The site on this target, a DUF6484 domain-containing protein from Burkholderiales, posed a problem of mixed chemistry. Its strands and loops presented alanines, leucines and isoleucines, with glutamates scattered among them. A binder had to cover small apolar side chains while accommodating carboxylates and backbone groups that would otherwise bond to water. Every structure and binding effect described here was computed, and none was measured.

Target sequence: MVIGELLAIAEEGHTPLVRHAAQEGTAALAAQTLVDLHEPHIGCRVALMFEDADPQRPVIIGVLHEGGVAPSSTAVGNVEVDVDGERLIVSAREQLVLRCGSASITLTKAGKVLIKGTYVSSRSSGANRITGGSVQLN

Starting nanobody: QVQLQESGGGLVQAGGSLRLSCAASGSLSSYTPMGWYRQAPGKQREFVAISQGRSTHYAGSVKGRFTISRDNAKNTVYLQMNSLEPEDTAVYYCNVYKNRQDYWGQGTQVTVSA

Here is the predicted structure of the unmutated complex.
């Protein structure tokens, strides 16, 4: 096993390009992979094995996690997901949008909650409370 | 077929800056990996920086001093080199990976004097 670097994911995401100290030549090598690779993995160190012990035929068997194993939260760009067995928390820094066609629910950093659709229904078997500084109904 | 033309090399004093350019011929997308390698006298060619889409990655020896950028409309990649040191003296080569092939430029000389 050899540690290398993931430099790029070429060919529309199908071909990882790696470098390692044991390779011949200087160009990045196309690698096969046993793990899913995505844009945030670019620049990470990767664990390599080799087909037929050929250092020119690397296979990525893992991605090294720099700085240790993350706890129960996951971050994708500016989005965090936190799951602790009792609740699911989804967070975004500026805006979180649930959208299906013309229907959406938007949460903003400023504290707005926007519900939009061609048809909106709110129903409960108990109280259905609407309160605020003012309430406008057309 | 991709042809690459580097420019912007030269002689500079330590602590100085240079900006390298590499223009590519052919049809390239923003997701085509483009990057820079360098070869110092008597050494193997080594990785410097690579750009793909919104991602950039740098060799440890240049991180924080060099910045790769690209202009996809001109099929051109740039390397802004700041805080240059004599150890940065090398021929700098542009690289493109496309159609399962590496394409290289002819190189541009960068010399950093003490």
């Amino acid at each position: 096993m050899v540690i290398g670097e993931l430099l790029a994911i070429a060919e529309e995401g199908h071909t990882p390009l790696v470098r390692h100290a044991a390779q011949e030549g200087t160009a990045a090598l196309a690698a096969q992979t046993l793990v899913d690779l995505h844009e945030p993995h670019i620049g990470c160190r990767v664990a390599l094995m080799f087909e037929d012990a050929d250092p020119q035929r690397p296979v990525i068997i893992g991605v090294l996690h720099e700085g240790g194993v993350a706890p129960s939260s996951t971050a994708v760009g500016n989005v965090e997901v936190d799951v602790d067995g009792e609740r699911l928390i989804v967070s975004a820094r500026e805006q979180l949008v649930l959208r299906c066609g013309s229907a959406s629910i938007t949460l903003t950093k400023a504290g707005k909650v926007l519900i939009k659709g061609t048809y909106v229904s709110s129903r409960s078997s108990g109280a259905n409370r609407i309160t605020g500084g003012s309430v406008q109904l057309n | 077929q991709v042809q690459l033309q580097e420019s912007g090399g030269g002689l500079v004093q330590a602590g100085g800056s240079l900006r390298l350019s590499c223009a590519a011929s052919g049809s390239l997308s923003s997701y085509t990996p483009m990057g820079w390698y360098r070869q110092a006298p008597g050494k193997q060619r080594e990785f410097v920086a690579i750009s793909q889409g919104r991602s950039t990655h740098y060799a440890g020896s240049v991180k924080g001093r060099f910045t790769i950028s690209r202009d996809n409309a001109k099929n051109t990649v740039y390397l802004q080199m700041n805080s240059l040191e004599p150890e940065d003296t090398a021929v700098y080569y542009c690289n493109v990976y496309k159609n399962r092939q590496d394409y290289w430029g002819q190189g541009t000389q960068v010399t950093v004097s003490a």

Residues are numbered sequentially along each chain, with no antibody numbering scheme. Each variant was made from, and compared with, the best design so far, the incumbent.

## Variant 1: I50V

Following I50V, the nanobody was predicted to bind about as tightly as before. In CDR2, I50 had rested against target L7, which the shorter valine only grazed. Elsewhere, binder R54 and S55 gained backbone hydrogen bonds to target E39, while binder R45 left target T26. These shifts may have offset one another, and isoleucine stayed.

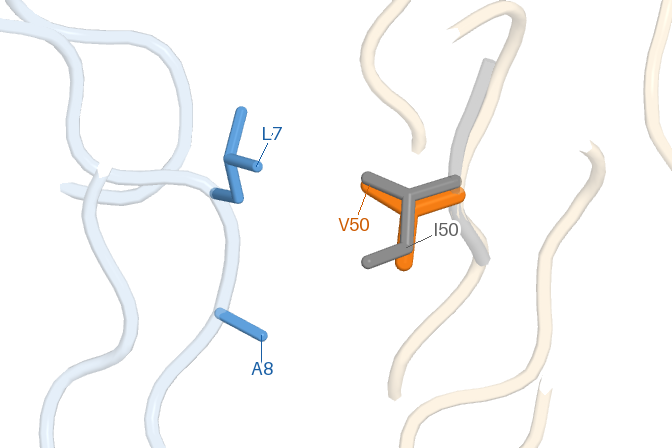
I50V beside target L7 and A8, with the old side chain gray, the new one orange and target residues blue. Throughout, dashed lines are the polar contacts of just the one model drawn; the description keeps to bonds found in a majority of the models.

## Variant 2: Y97I

The predicted effect of Y97I was weaker binding. The CDR3 tyrosine had covered target A10 and L17, whereas the isoleucine could not be placed reliably. Although apolar, a branched side chain probably made a poor substitute for a broad, flat ring. The edit was dropped.

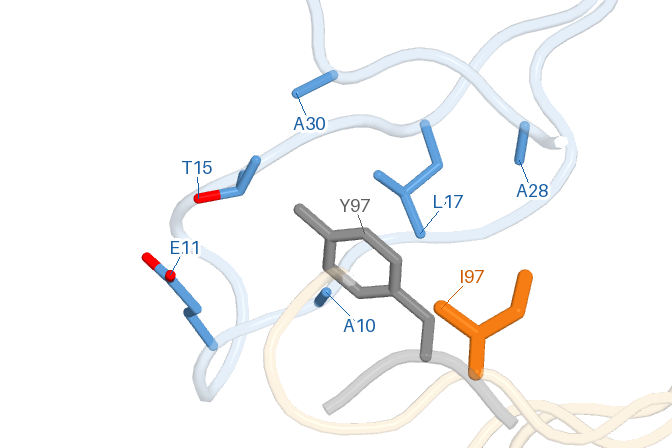
Y97I with target A10, L17 and nearby residues.

## Variant 3: H57Y

In the calculations, H57Y left binding essentially unchanged. H57, in CDR2, had hydrogen-bonded to target E5 and lain against target G43. The tyrosine's position was uncertain, so the contacts could not explain why it was tolerated. Histidine was retained.

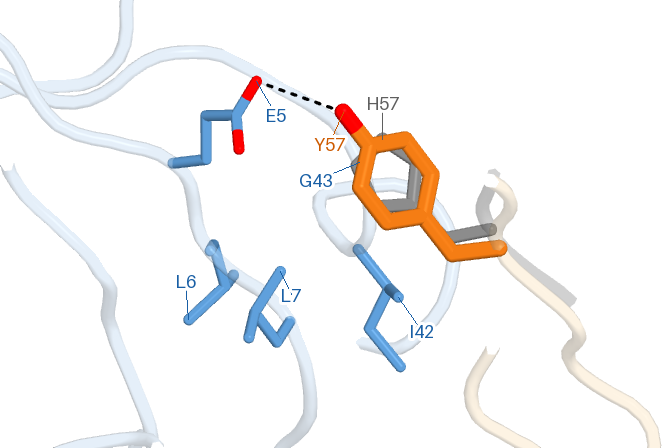
H57Y with target E5, L6, L7, I42 and G43.

## Variant 4: D102H

With D102H, the nanobody was predicted to bind far more tightly. The CDR3 aspartate had touched only A27 in a target loop. Histidine lay across both A27 and A28 and hydrogen-bonded to the A28 backbone, although binder R45 lost contact with target T26. A largely neutral ring plausibly suited these alanines better than a carboxylate, which is costly to strip of water. This variant became the incumbent.

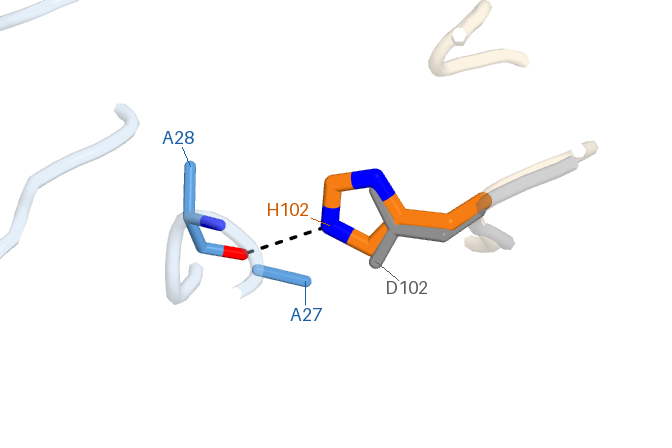
D102H beside target A27 and A28.

## Variant 5: H102N

The expected effect of H102N was a loss of affinity. Asparagine kept the contact with target A27 and the hydrogen bond to the A28 backbone, but no longer nestled against A28. Binder S55 gained packing against target E39, and binder N99 lost its backbone hydrogen bond to target E11. The comparison suggested that histidine's ring surface mattered in addition to its hydrogen bond, and H102 remained.

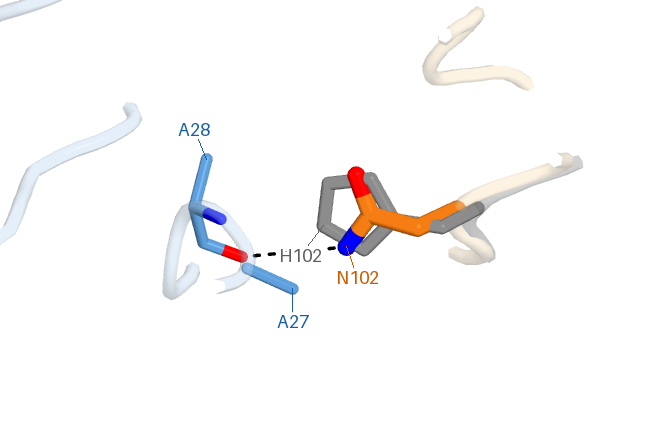
H102N beside target A27 and A28.

## Variant 6: Y31W

Y31W was predicted to leave binding about the same. The CDR1 tyrosine had made no consistent contact with the target, while tryptophan reached target E39. Leaning an indole against a glutamate apparently bought little, and the edit was not kept.

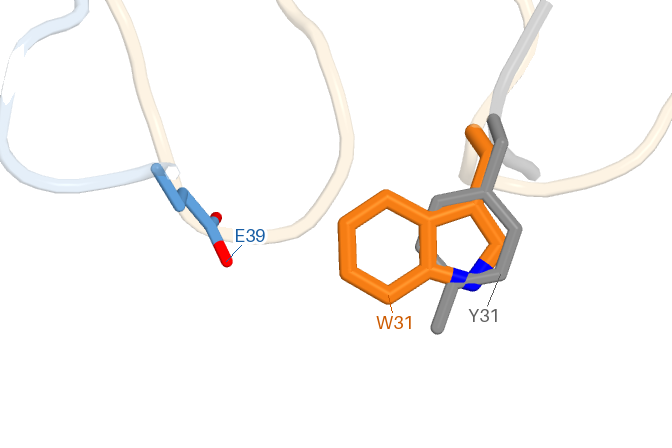
Y31W near target E39.

## Variant 7: Y97N

After Y97N, the nanobody was expected to bind far less tightly. Asparagine still met target L17 but gave up the tyrosine's contact with target A10. A new hydrogen bond from binder R100 to target T15 did not make up the difference. The small polar amide probably left this apolar patch poorly covered, and the incumbent stood.

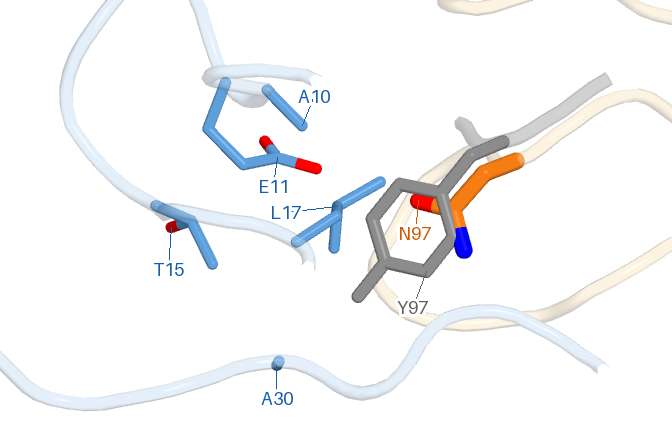
Y97N with target A10, L17 and their neighbours.

## Variant 8: Q52S

The computed effect of Q52S was stronger binding. In CDR2, glutamine had pressed against target A8 and I9 and hydrogen-bonded to the I9 backbone. Serine merely brushed target A8, I9, E39 and I42. Binder P33 gained contact with target L17, while binder N99 lost its backbone hydrogen bond to target E11.

The contacts alone did not explain the improvement. Possibly the smaller side chain let neighbouring residues settle more comfortably. Q52S joined D102H in the incumbent.

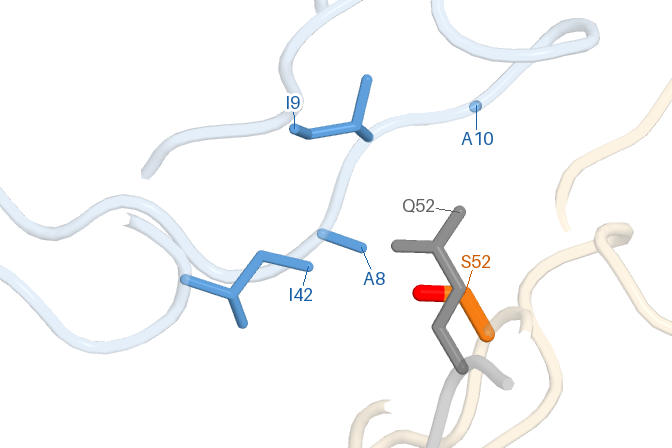
Q52S with target A8, I9, A10 and I42.

## Variant 9: Y97F

In the models, Y97F made little difference to binding. Phenylalanine covered target A10 and L17 as tyrosine had, and binder I50 picked up target A8. Set beside the isoleucine and asparagine results, this implied that the ring did the work and the hydroxyl was dispensable. Tyrosine nevertheless stayed.

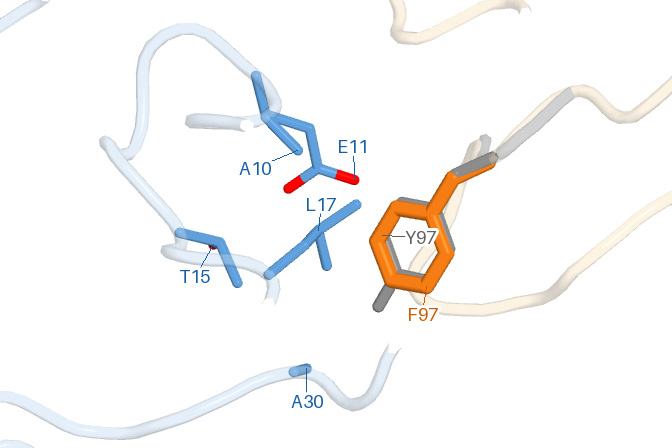
Y97F with target A10, L17 and surrounding residues.

## Variant 10: Y31W

With Y31W, now on the S52 background, the nanobody was predicted to bind about as tightly as the incumbent. Y31 had skimmed target I9 and E39, whereas tryptophan lay against target E12 and E39. Binder I50 also reached target A8, and binder R54 gained a backbone hydrogen bond to E39. Again, extra aromatic surface beside glutamates seemed to earn little, and it was not carried forward.

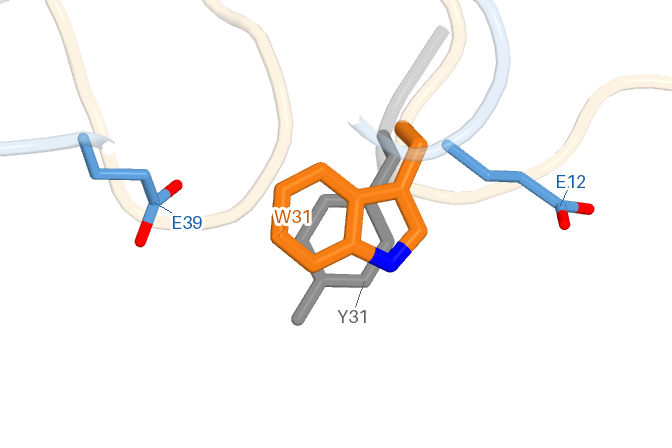
Y31W with target E12 and E39.

## Variant 11: S55R

The modelled consequence of S55R was weaker binding. The CDR2 serine had hydrogen-bonded to E39, in a target helix. Arginine lay against E39 and target I42, but lost that bond and formed no salt bridge despite its complementary charge. Its long side chain presumably could not reproduce the hydroxyl's short-range geometry. Serine was retained.

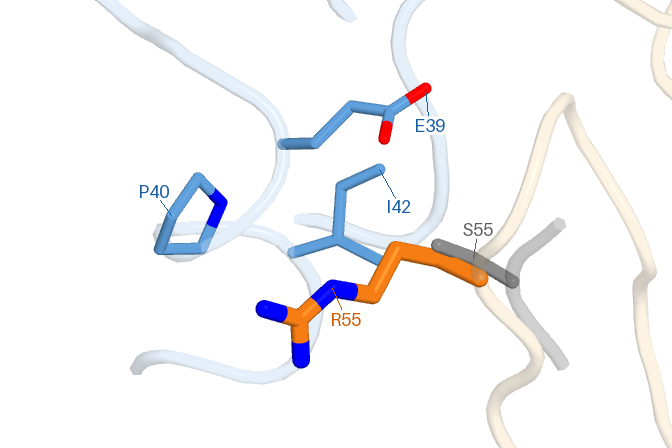
S55R with target E39, P40 and I42.

## Variant 12: P33K

P33K was predicted to weaken binding sharply. The CDR1 proline had sat against target A8, A10 and L17, and the lysine had no dependable placement. A long, charged side chain was probably a poor match for that apolar cluster, and losing proline's rigidity may have added to the cost. The edit was discarded.

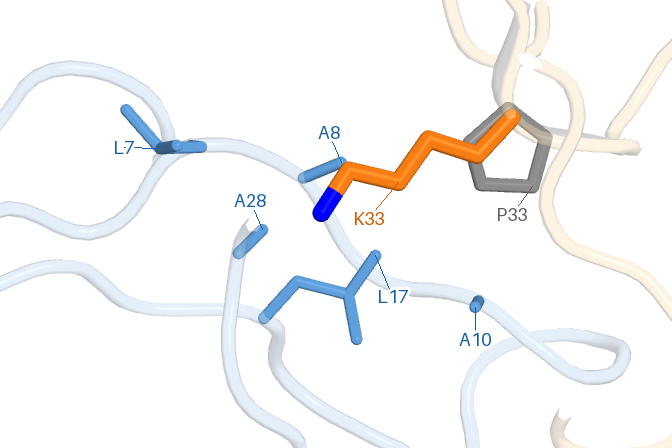
P33K, laid onto the earlier design's pose, with target L7, A8, A10, L17 and A28.

## Variant 13: Y97K

Following Y97K, predicted binding was far weaker. Where tyrosine had spanned target A10 and L17, the model could not settle on a position for lysine. Like the other non-aromatic replacements, it lacked a flat face, and it presumably brought an unwelcome charge to the patch as well. Y97 stayed.

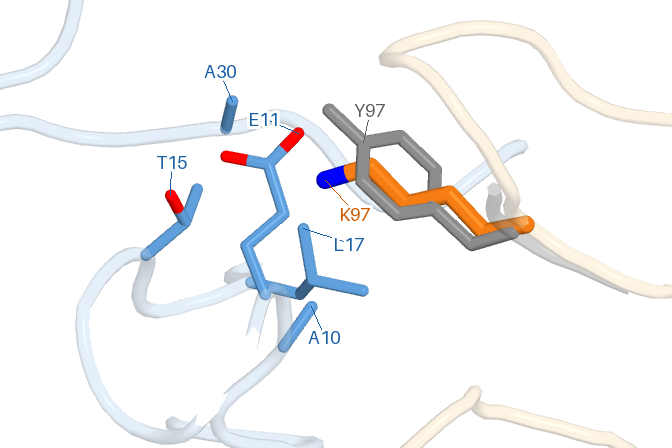
Y97K, laid onto the earlier design's pose, with target A10, L17 and nearby residues.

## Variant 14: H102D

The expected effect of H102D was a large drop in affinity. The restored aspartate made only glancing contact with target A27 and A28 and lost the hydrogen bond to the A28 backbone. This reversal showed that the modelled preference for histidine persisted with S52 present, and histidine was kept.

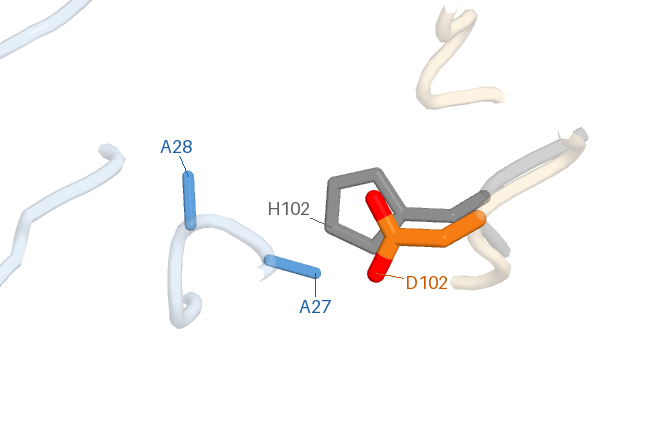
H102D beside target A27 and A28.

## Variant 15: I50F

In the calculations, I50F was predicted to strengthen binding. Isoleucine had contacted target L7, while phenylalanine extended across both L7 and A8. Binder R54 also gained a backbone hydrogen bond to target E39, but that had appeared in neutral variants too. Broader coverage of the apolar strand was therefore the likelier cause, although shrinking to valine had cost little. The edit was carried forward.

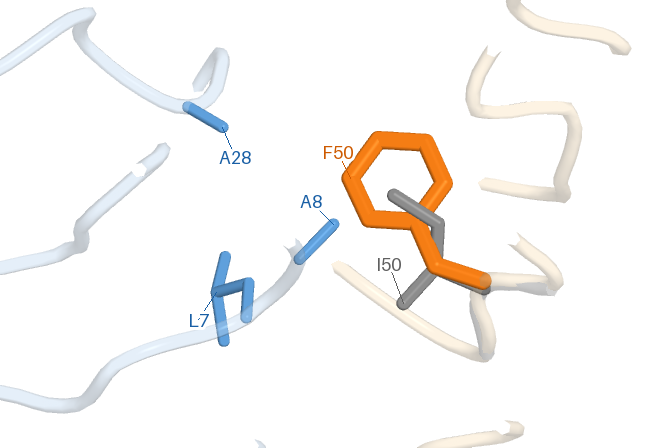
I50F with target L7, A8 and A28.

## The resulting design

The best design carried I50F+Q52S+D102H and was predicted to bind far more tightly than the starting nanobody, through a confidently modelled interface.

Final sequence: QVQLQESGGGLVQAGGSLRLSCAASGSLSSYTPMGWYRQAPGKQREFVAFSSGRSTHYAGSVKGRFTISRDNAKNTVYLQMNSLEPEDTAVYYCNVYKNRQHYWGQGTQVTVSA

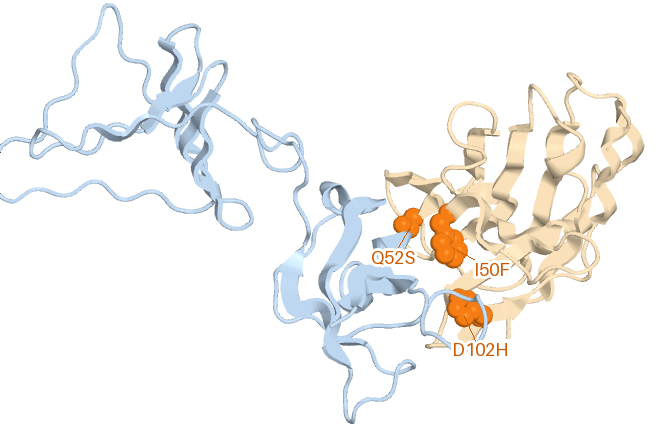
The whole final complex, with the target pale blue, the binder pale orange and side chains that differ from the start as orange spheres.

## What this target wants

The predictions favored rings over the target's apolar surface: phenylalanine at binder position 50 against L7 and A8, proline at 33 against A8, A10 and L17, and tyrosine or phenylalanine at 97 against A10 and L17. The largest gain came from histidine at 102, which both covered target A27 and A28 and bonded to the A28 backbone. Binder framework residues, never varied, completed the surface, with F47 on target L7 and Y37, Q44, R45 and W104 along the target's T26 to A28 loop.

In CDR2, the models preferred serine to glutamine at 52 and to arginine at 55, where it hydrogen-bonded to target E39. Binder H57 bonded to target E5, though tyrosine was tolerated there, and tryptophan at 31 offered no advantage. The predictions argued against charge on the apolar patches (lysine at 33 or 97, aspartate at 102), against giving up the ring at 97 or 102, and against assuming that a nearby glutamate would reward an arginine.